The target was a DNA-binding XRE family transcriptional regulator from Nonomuraea soli.

Target sequence: MRTTTAPPARRPMVRLRTSQWDRIKRAHGYTTDEACAQKLQVARTTITRIKSGDVEPSQKFIAALLWHFQGARFEDLFEVVVSSNAAEPTR

Starting nanobody, numbered sequentially along the chain: QVQLVETGGGLVQAGGSLRLSCAASGNTISDYILGWYRQAPGKQRELVAAITPQGVTNYADSVQGRFTISRDNAKNAVYLQMNSLTPEDTAVYFCNAILLGPGLSSDEYDYWGQGTQVTVSS

Co-folded model of the target and the binder:
């Protein structure tokens, strides 16, 4: 029996563009991430974790943002990056 | 670079109306989010109204129903119609233009005018 280990999966992931988030928040009159999180019906800490990259935005979060911030396109607020299960290279 | 110049400010009696204009030069603003902000003495600058390239508008609660933002891409301009003015609307009003997009830096794509004074007397 041939057993092969699959190569590390490369997984596309979505990340929030934090500078664009800060700009569009301002254009909608929000002074804090907390106020905006309440409008989006998410926990106040969810925004912080998405901005840091600790949590990937869910489909629900992405839809809520694009609905609330009409006129912004997906590529304005989000980027797609690729991650790997392999250990990071040494520095 | 985009340069923004506000006009139309002045002195007006309470209950009156005023129309602000902002002319842009240096680049077309058709893809920018355009906005009006105001700053009263001793207060922080606050959003008054914004309008997207697609025409979607957003207003501060304090001006909803009284103020109307509009854009004219052919004239490279944005406007603010202000009705039912009160002394609390007294401020310097600033025009703003923001371009969103991948790889854009804030310093080159977030432009402000010099401001125009609006004074509402009793």

All the structures and effects described here were computed, and none has been confirmed by experiment.

Let us begin with N96V, in the binder's CDR3, which gave a poorer predicted binder. The asparagine had only grazed the target's R26, yet with valine the complex could not be placed with confidence. Perhaps a polar side chain mattered beside that charged arginine.

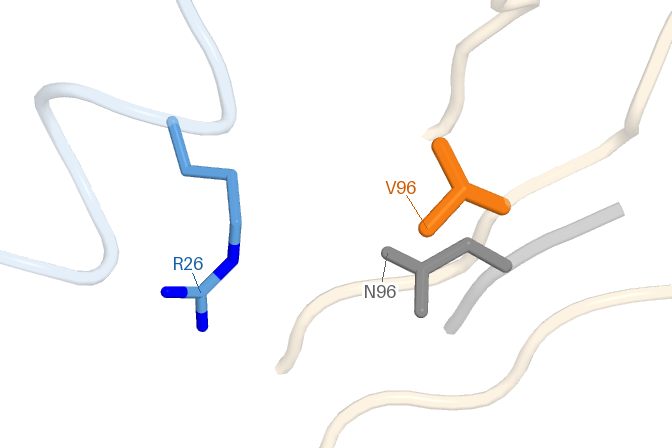
N96V beside target R26, with the old side chain in gray, the new one in orange and target residues in blue. Only one of the repeated predictions is pictured each time, with dashes for its possible hydrogen bonds; the discussion ignores those that don't recur across predictions.

The next mutant was N96L+D110L, and the modelled interface deteriorated. In CDR3, D110 had formed a salt bridge with the target's R26, which leucine cannot do, and the mutant had no reliable pose. Losing the charge was a plausible cause, but the edits came together, so we cannot apportion the loss.

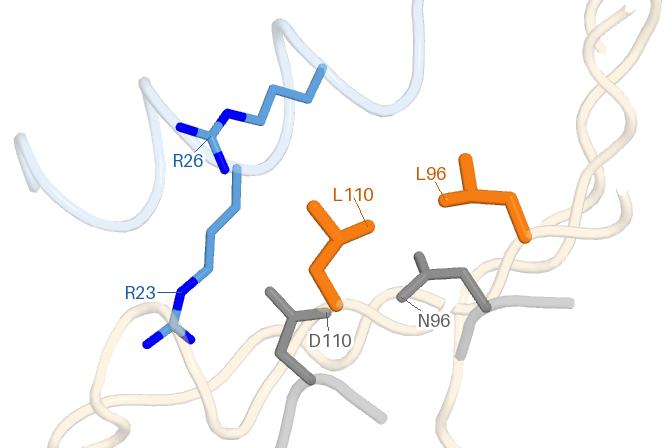
N96L+D110L with target R23 and R26.

S106T, also in CDR3, left predicted affinity about where it was. Serine and threonine both hydrogen-bonded to the target's R23 through their backbone, so the extra methyl group apparently mattered little. The starting design remained our template, the design on which each new edit was made.

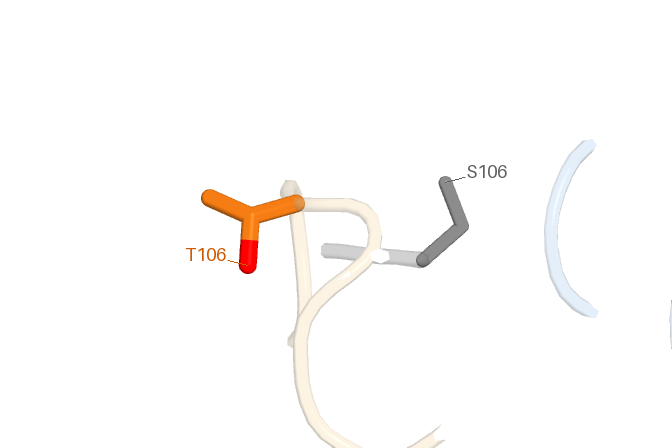
S106T, with the old binder laid onto the new pose and no target residue near enough to draw.

In CDR2, N58Q lowered predicted affinity. The asparagine had hydrogen-bonded to the backbone of the target's A27 and rested against H28, whereas glutamine left the binding mode uncertain. Glutamine carries the same amide one carbon farther out, which suggests that reach mattered here.

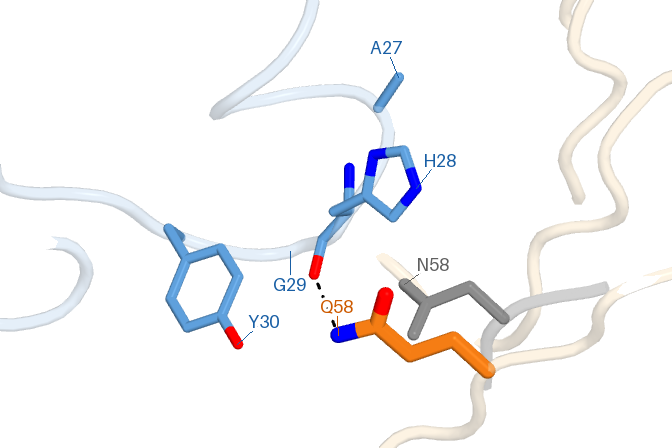
N58Q with target A27, H28, G29 and Y30.

With S105A, back in CDR3, the modelled interface was essentially no better or worse. Alanine kept the backbone hydrogen bond to the target's R23, a bond that needs no serine hydroxyl. The binder's L100 picked up a contact with target A72, without evident benefit, and the edit was not kept.

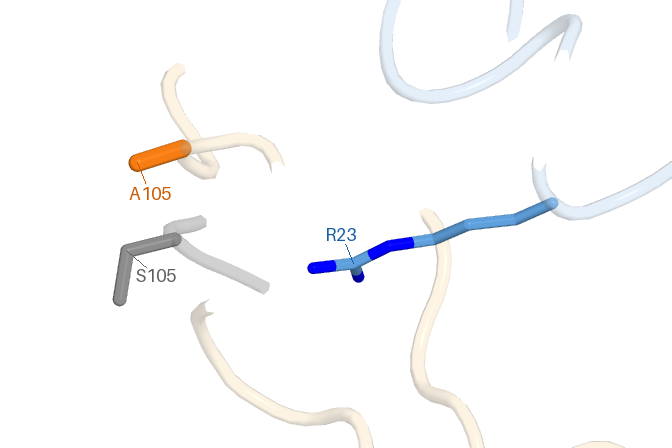
S105A beside target R23.

Q54M produced a poorer predicted binder. This CDR2 glutamine had lain against G71 in a target loop, and with methionine no dependable pose emerged. A glycine leaves backbone exposed, which may suit a polar amide better than a greasy side chain.

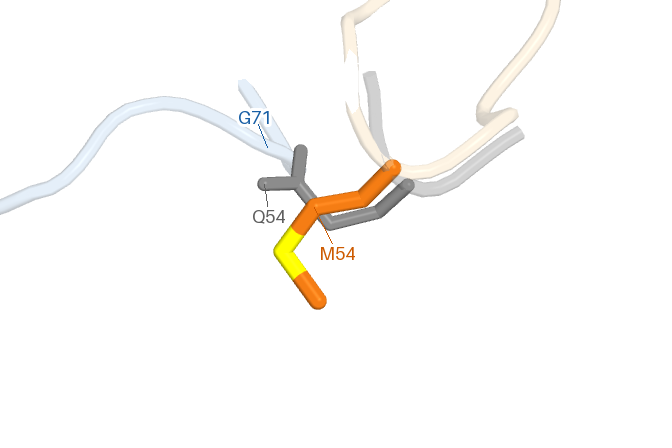
Q54M beside target G71.

Nearby in CDR2 came V56Y, and predicted affinity rose. Valine had touched the target's Q70, while the larger tyrosine covered both Q70 and G71. The binder's T52 lost its contact with G71, but its Q54 now hydrogen-bonded to that glycine's backbone. The broader packing, the new bond or both could have helped. This mutant became the template.

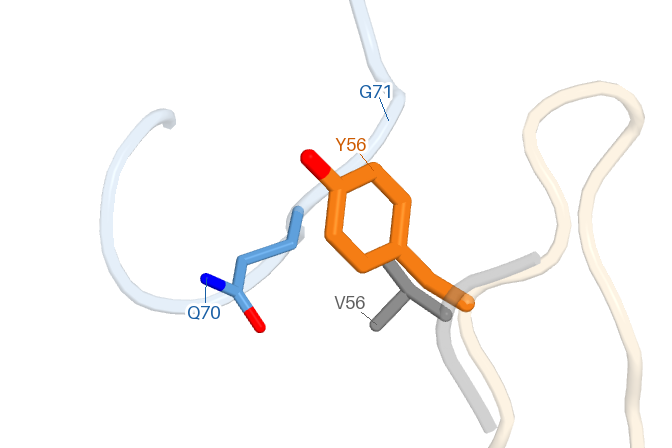
V56Y with target Q70 and G71.

On that template, S106D improved the modelled interface. The contacts did not readily explain why. The serine's backbone bond to the target's R23 gave way to only a faint contact from aspartate. Elsewhere in CDR3, Y109 settled against R23, while L99 lost its backbone bond to R23 and L100 came away from both R23 and Q20. A negative charge near an arginine may have been favorable, though no salt bridge appeared at this stage. We carried D106 forward.

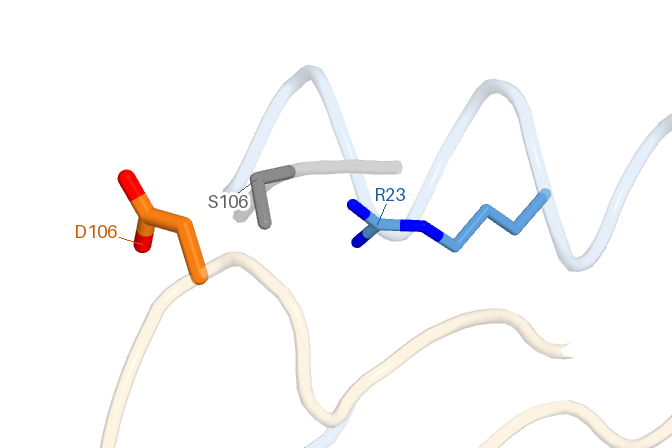
S106D beside target R23.

N96G made the design a poorer predicted binder. In the current template, N96 hydrogen-bonded to the target's R26, and glycine had no lasting contact in its place. The surroundings shifted too: framework Y37 traded packing on R26 for a hydrogen bond to the backbone of target A27, framework L47 left A27 and G29, and CDR3's I98 moved against R26 and A27. The asparagine may have helped hold this patch in register.

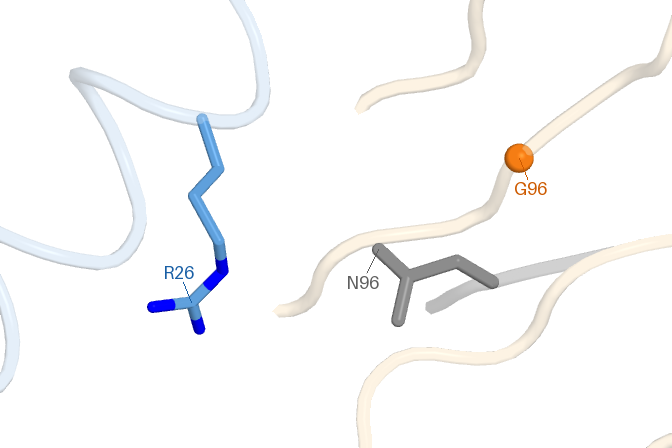
N96G beside target R26.

With D110I, predicted affinity fell sharply. The aspartate had lain against the target's R23 and paired with R26, and isoleucine left the complex without a trustworthy pose. Here position 110 was changed alone, and the likely reading is that a hydrocarbon was a poor partner for two arginines.

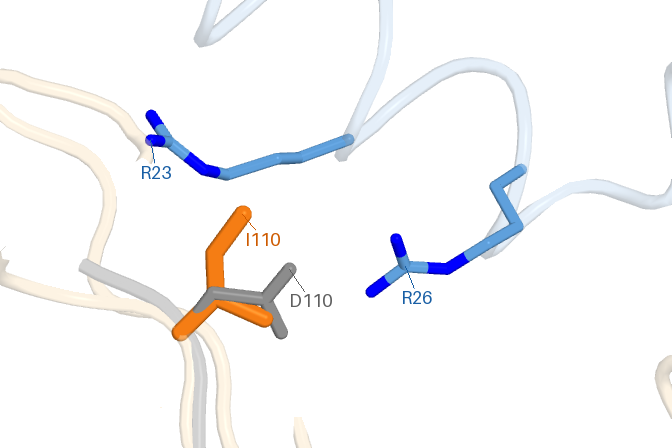
D110I with target R23 and R26, the mutant laid onto the earlier design's pose.

Next door, Y109F caused the modelled interface to deteriorate. Tyrosine had rested on Q20 and R23 in the target's helix, but phenylalanine held no consistent contact. Other parts of CDR3 engaged instead, L100 and the G101 backbone with Q20 and P102 with E75, without making up the difference. The hydroxyl may have helped seat the ring on this polar surface.

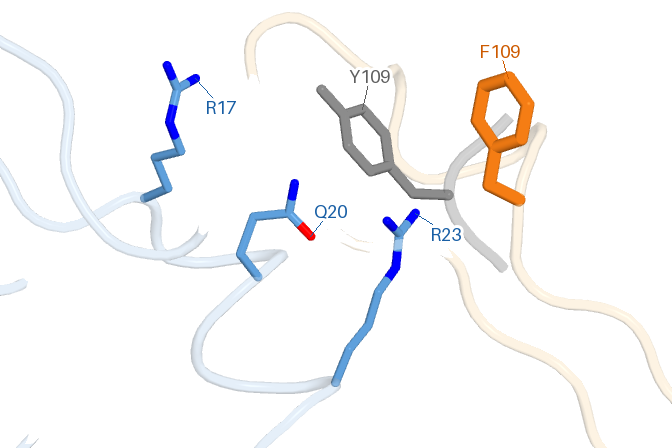
Y109F with target R17, Q20 and R23.

Y109W gave a much poorer predicted binder. Where tyrosine had fitted against the target's Q20 and R23, the bulkier tryptophan left the whole pose in doubt. An aromatic ring alone therefore seemed insufficient, and the site appeared to favor tyrosine's size and polar tip together.

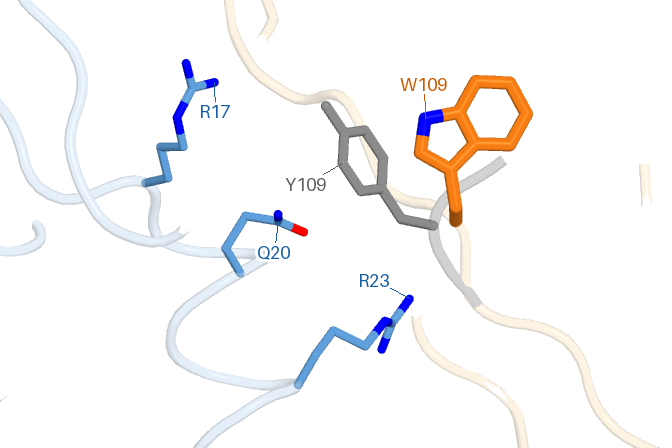
Y109W with target R17, Q20 and R23.

Then came D110Q, and predicted affinity dropped steeply. Glutamine can form hydrogen bonds, but it cannot reproduce the aspartate's salt bridge to the target's R26, and the binder could no longer be positioned reliably. That pointed to a need for charge, beyond mere polarity.

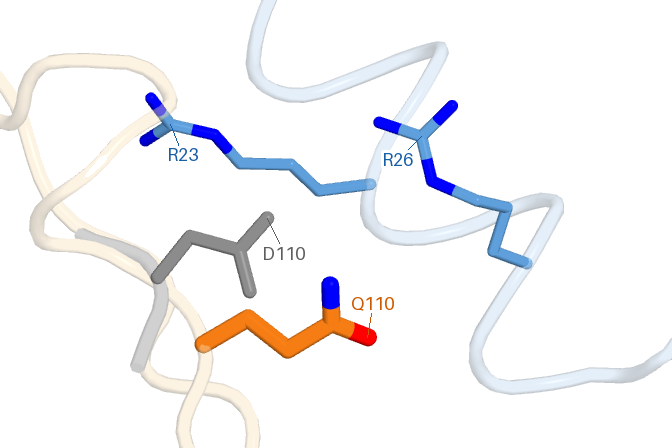
D110Q with target R23 and R26.

D110E yielded a better predicted binder. Glutamate kept the packing on the target's R23 and formed salt bridges with both R23 and R26, where aspartate had bridged only to R26. On the binder, Y37 gained a hydrogen bond to R26 as N96 lost its own, and L47 drew away from target H28 and G29. Glutamine has about the same length, so the gain probably came from combining longer reach with negative charge. This became the template.

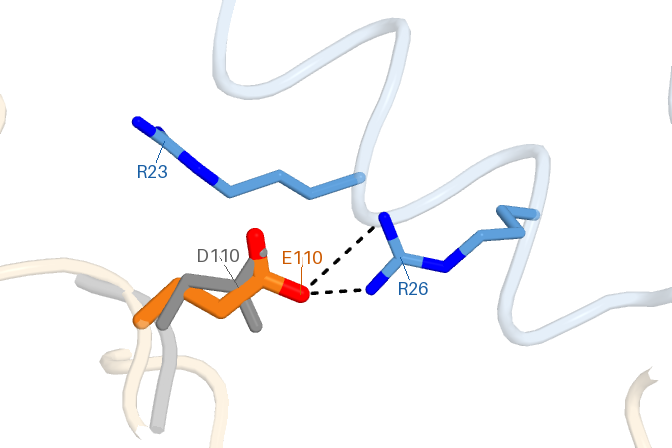
D110E with target R23 and R26.

With Y56I+L99R, the modelled interface improved. In CDR2, isoleucine kept the contact with the target's Q70 but gave up G71. In CDR3, arginine made the same backbone hydrogen bond to target Q20 that leucine had made in the template. CDR1's I33 took over from L100 against target I24, and the binder's P102 came against E75. Neither edit was tested alone, so neither can claim the credit, and both were carried forward.

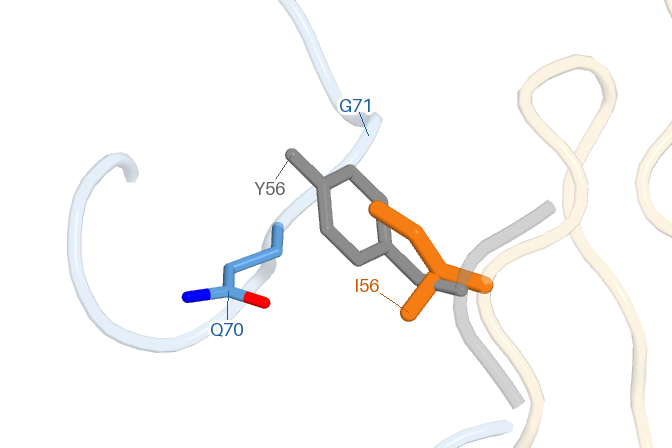
Y56I with target Q70 and G71.

N96E made predicted affinity fall a long way. The asparagine had been only marginally in touch with the target's R26, and glutamate formed a salt bridge with it. But the binder's D106 lost its hydrogen bonds to target S19 and R23, and I33 left I24. New contacts from L100 to Q20 and I24, and from the G101 backbone to R17, did not compensate. Possibly a second acid at R26 competed with E110 and displaced the loop. The template stayed as it was.

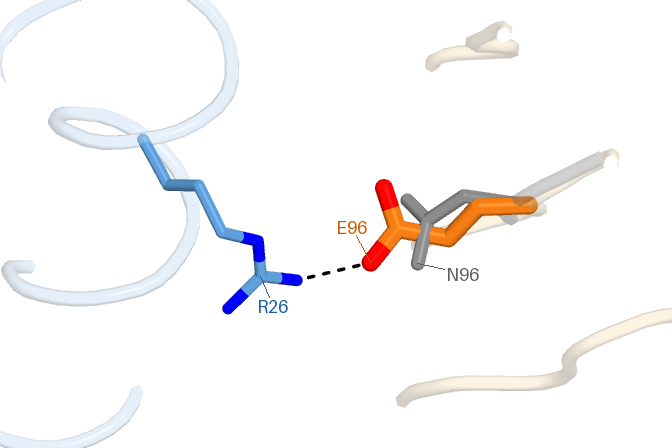
N96E beside target R26.

The best design overall was thus the Y56I+L99R mutant, which differed from the start by V56I+L99R+S106D+D110E. It was a far better predicted binder than the starting nanobody, with a confidently modelled interface.

Its sequence was: QVQLVETGGGLVQAGGSLRLSCAASGNTISDYILGWYRQAPGKQRELVAAITPQGITNYADSVQGRFTISRDNAKNAVYLQMNSLTPEDTAVYFCNAIRLGPGLSDDEYEYWGQGTQVTVSS

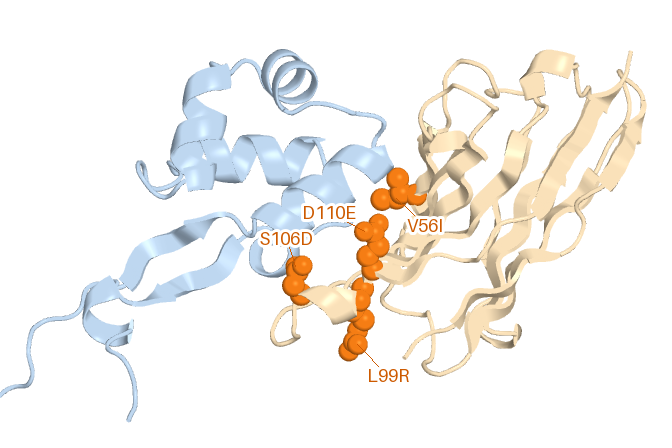
The whole final complex, with the target in pale blue, the binder in pale orange and side chains that differ from the start as orange spheres.

So what did this target want? Above all, the predictions favored well-placed negative charge facing its helical arginines, R23 and R26. Glutamate at binder position 110 paired with both, and in the final model aspartate at 106 paired with R23 and hydrogen-bonded to S19. Around them, the predictions favored tyrosine at 109 against the target's Q20, and asparagine at 96, which outperformed every replacement despite its light contact.

In CDR2, they favored the short amide of N58 at the backbone of target A27 and H28, glutamine at 54 beside G71, and tyrosine or, alongside R99, isoleucine at 56 against Q70. The binder's Y37 on R26, L47 and A50 on A27, I33 on I24, I98 on R23 and residues 100 to 102 on E75 and D76 completed the interface, though none was varied. Positions 99 and 105 bonded through their backbone and seemed more tolerant of side-chain change.

The predictions argued against neutral residues at 110, other aromatics at 109, a longer amide at 58 and methionine at 54. They also argued against an acid at 96, where a new salt bridge came with a much poorer modelled interface.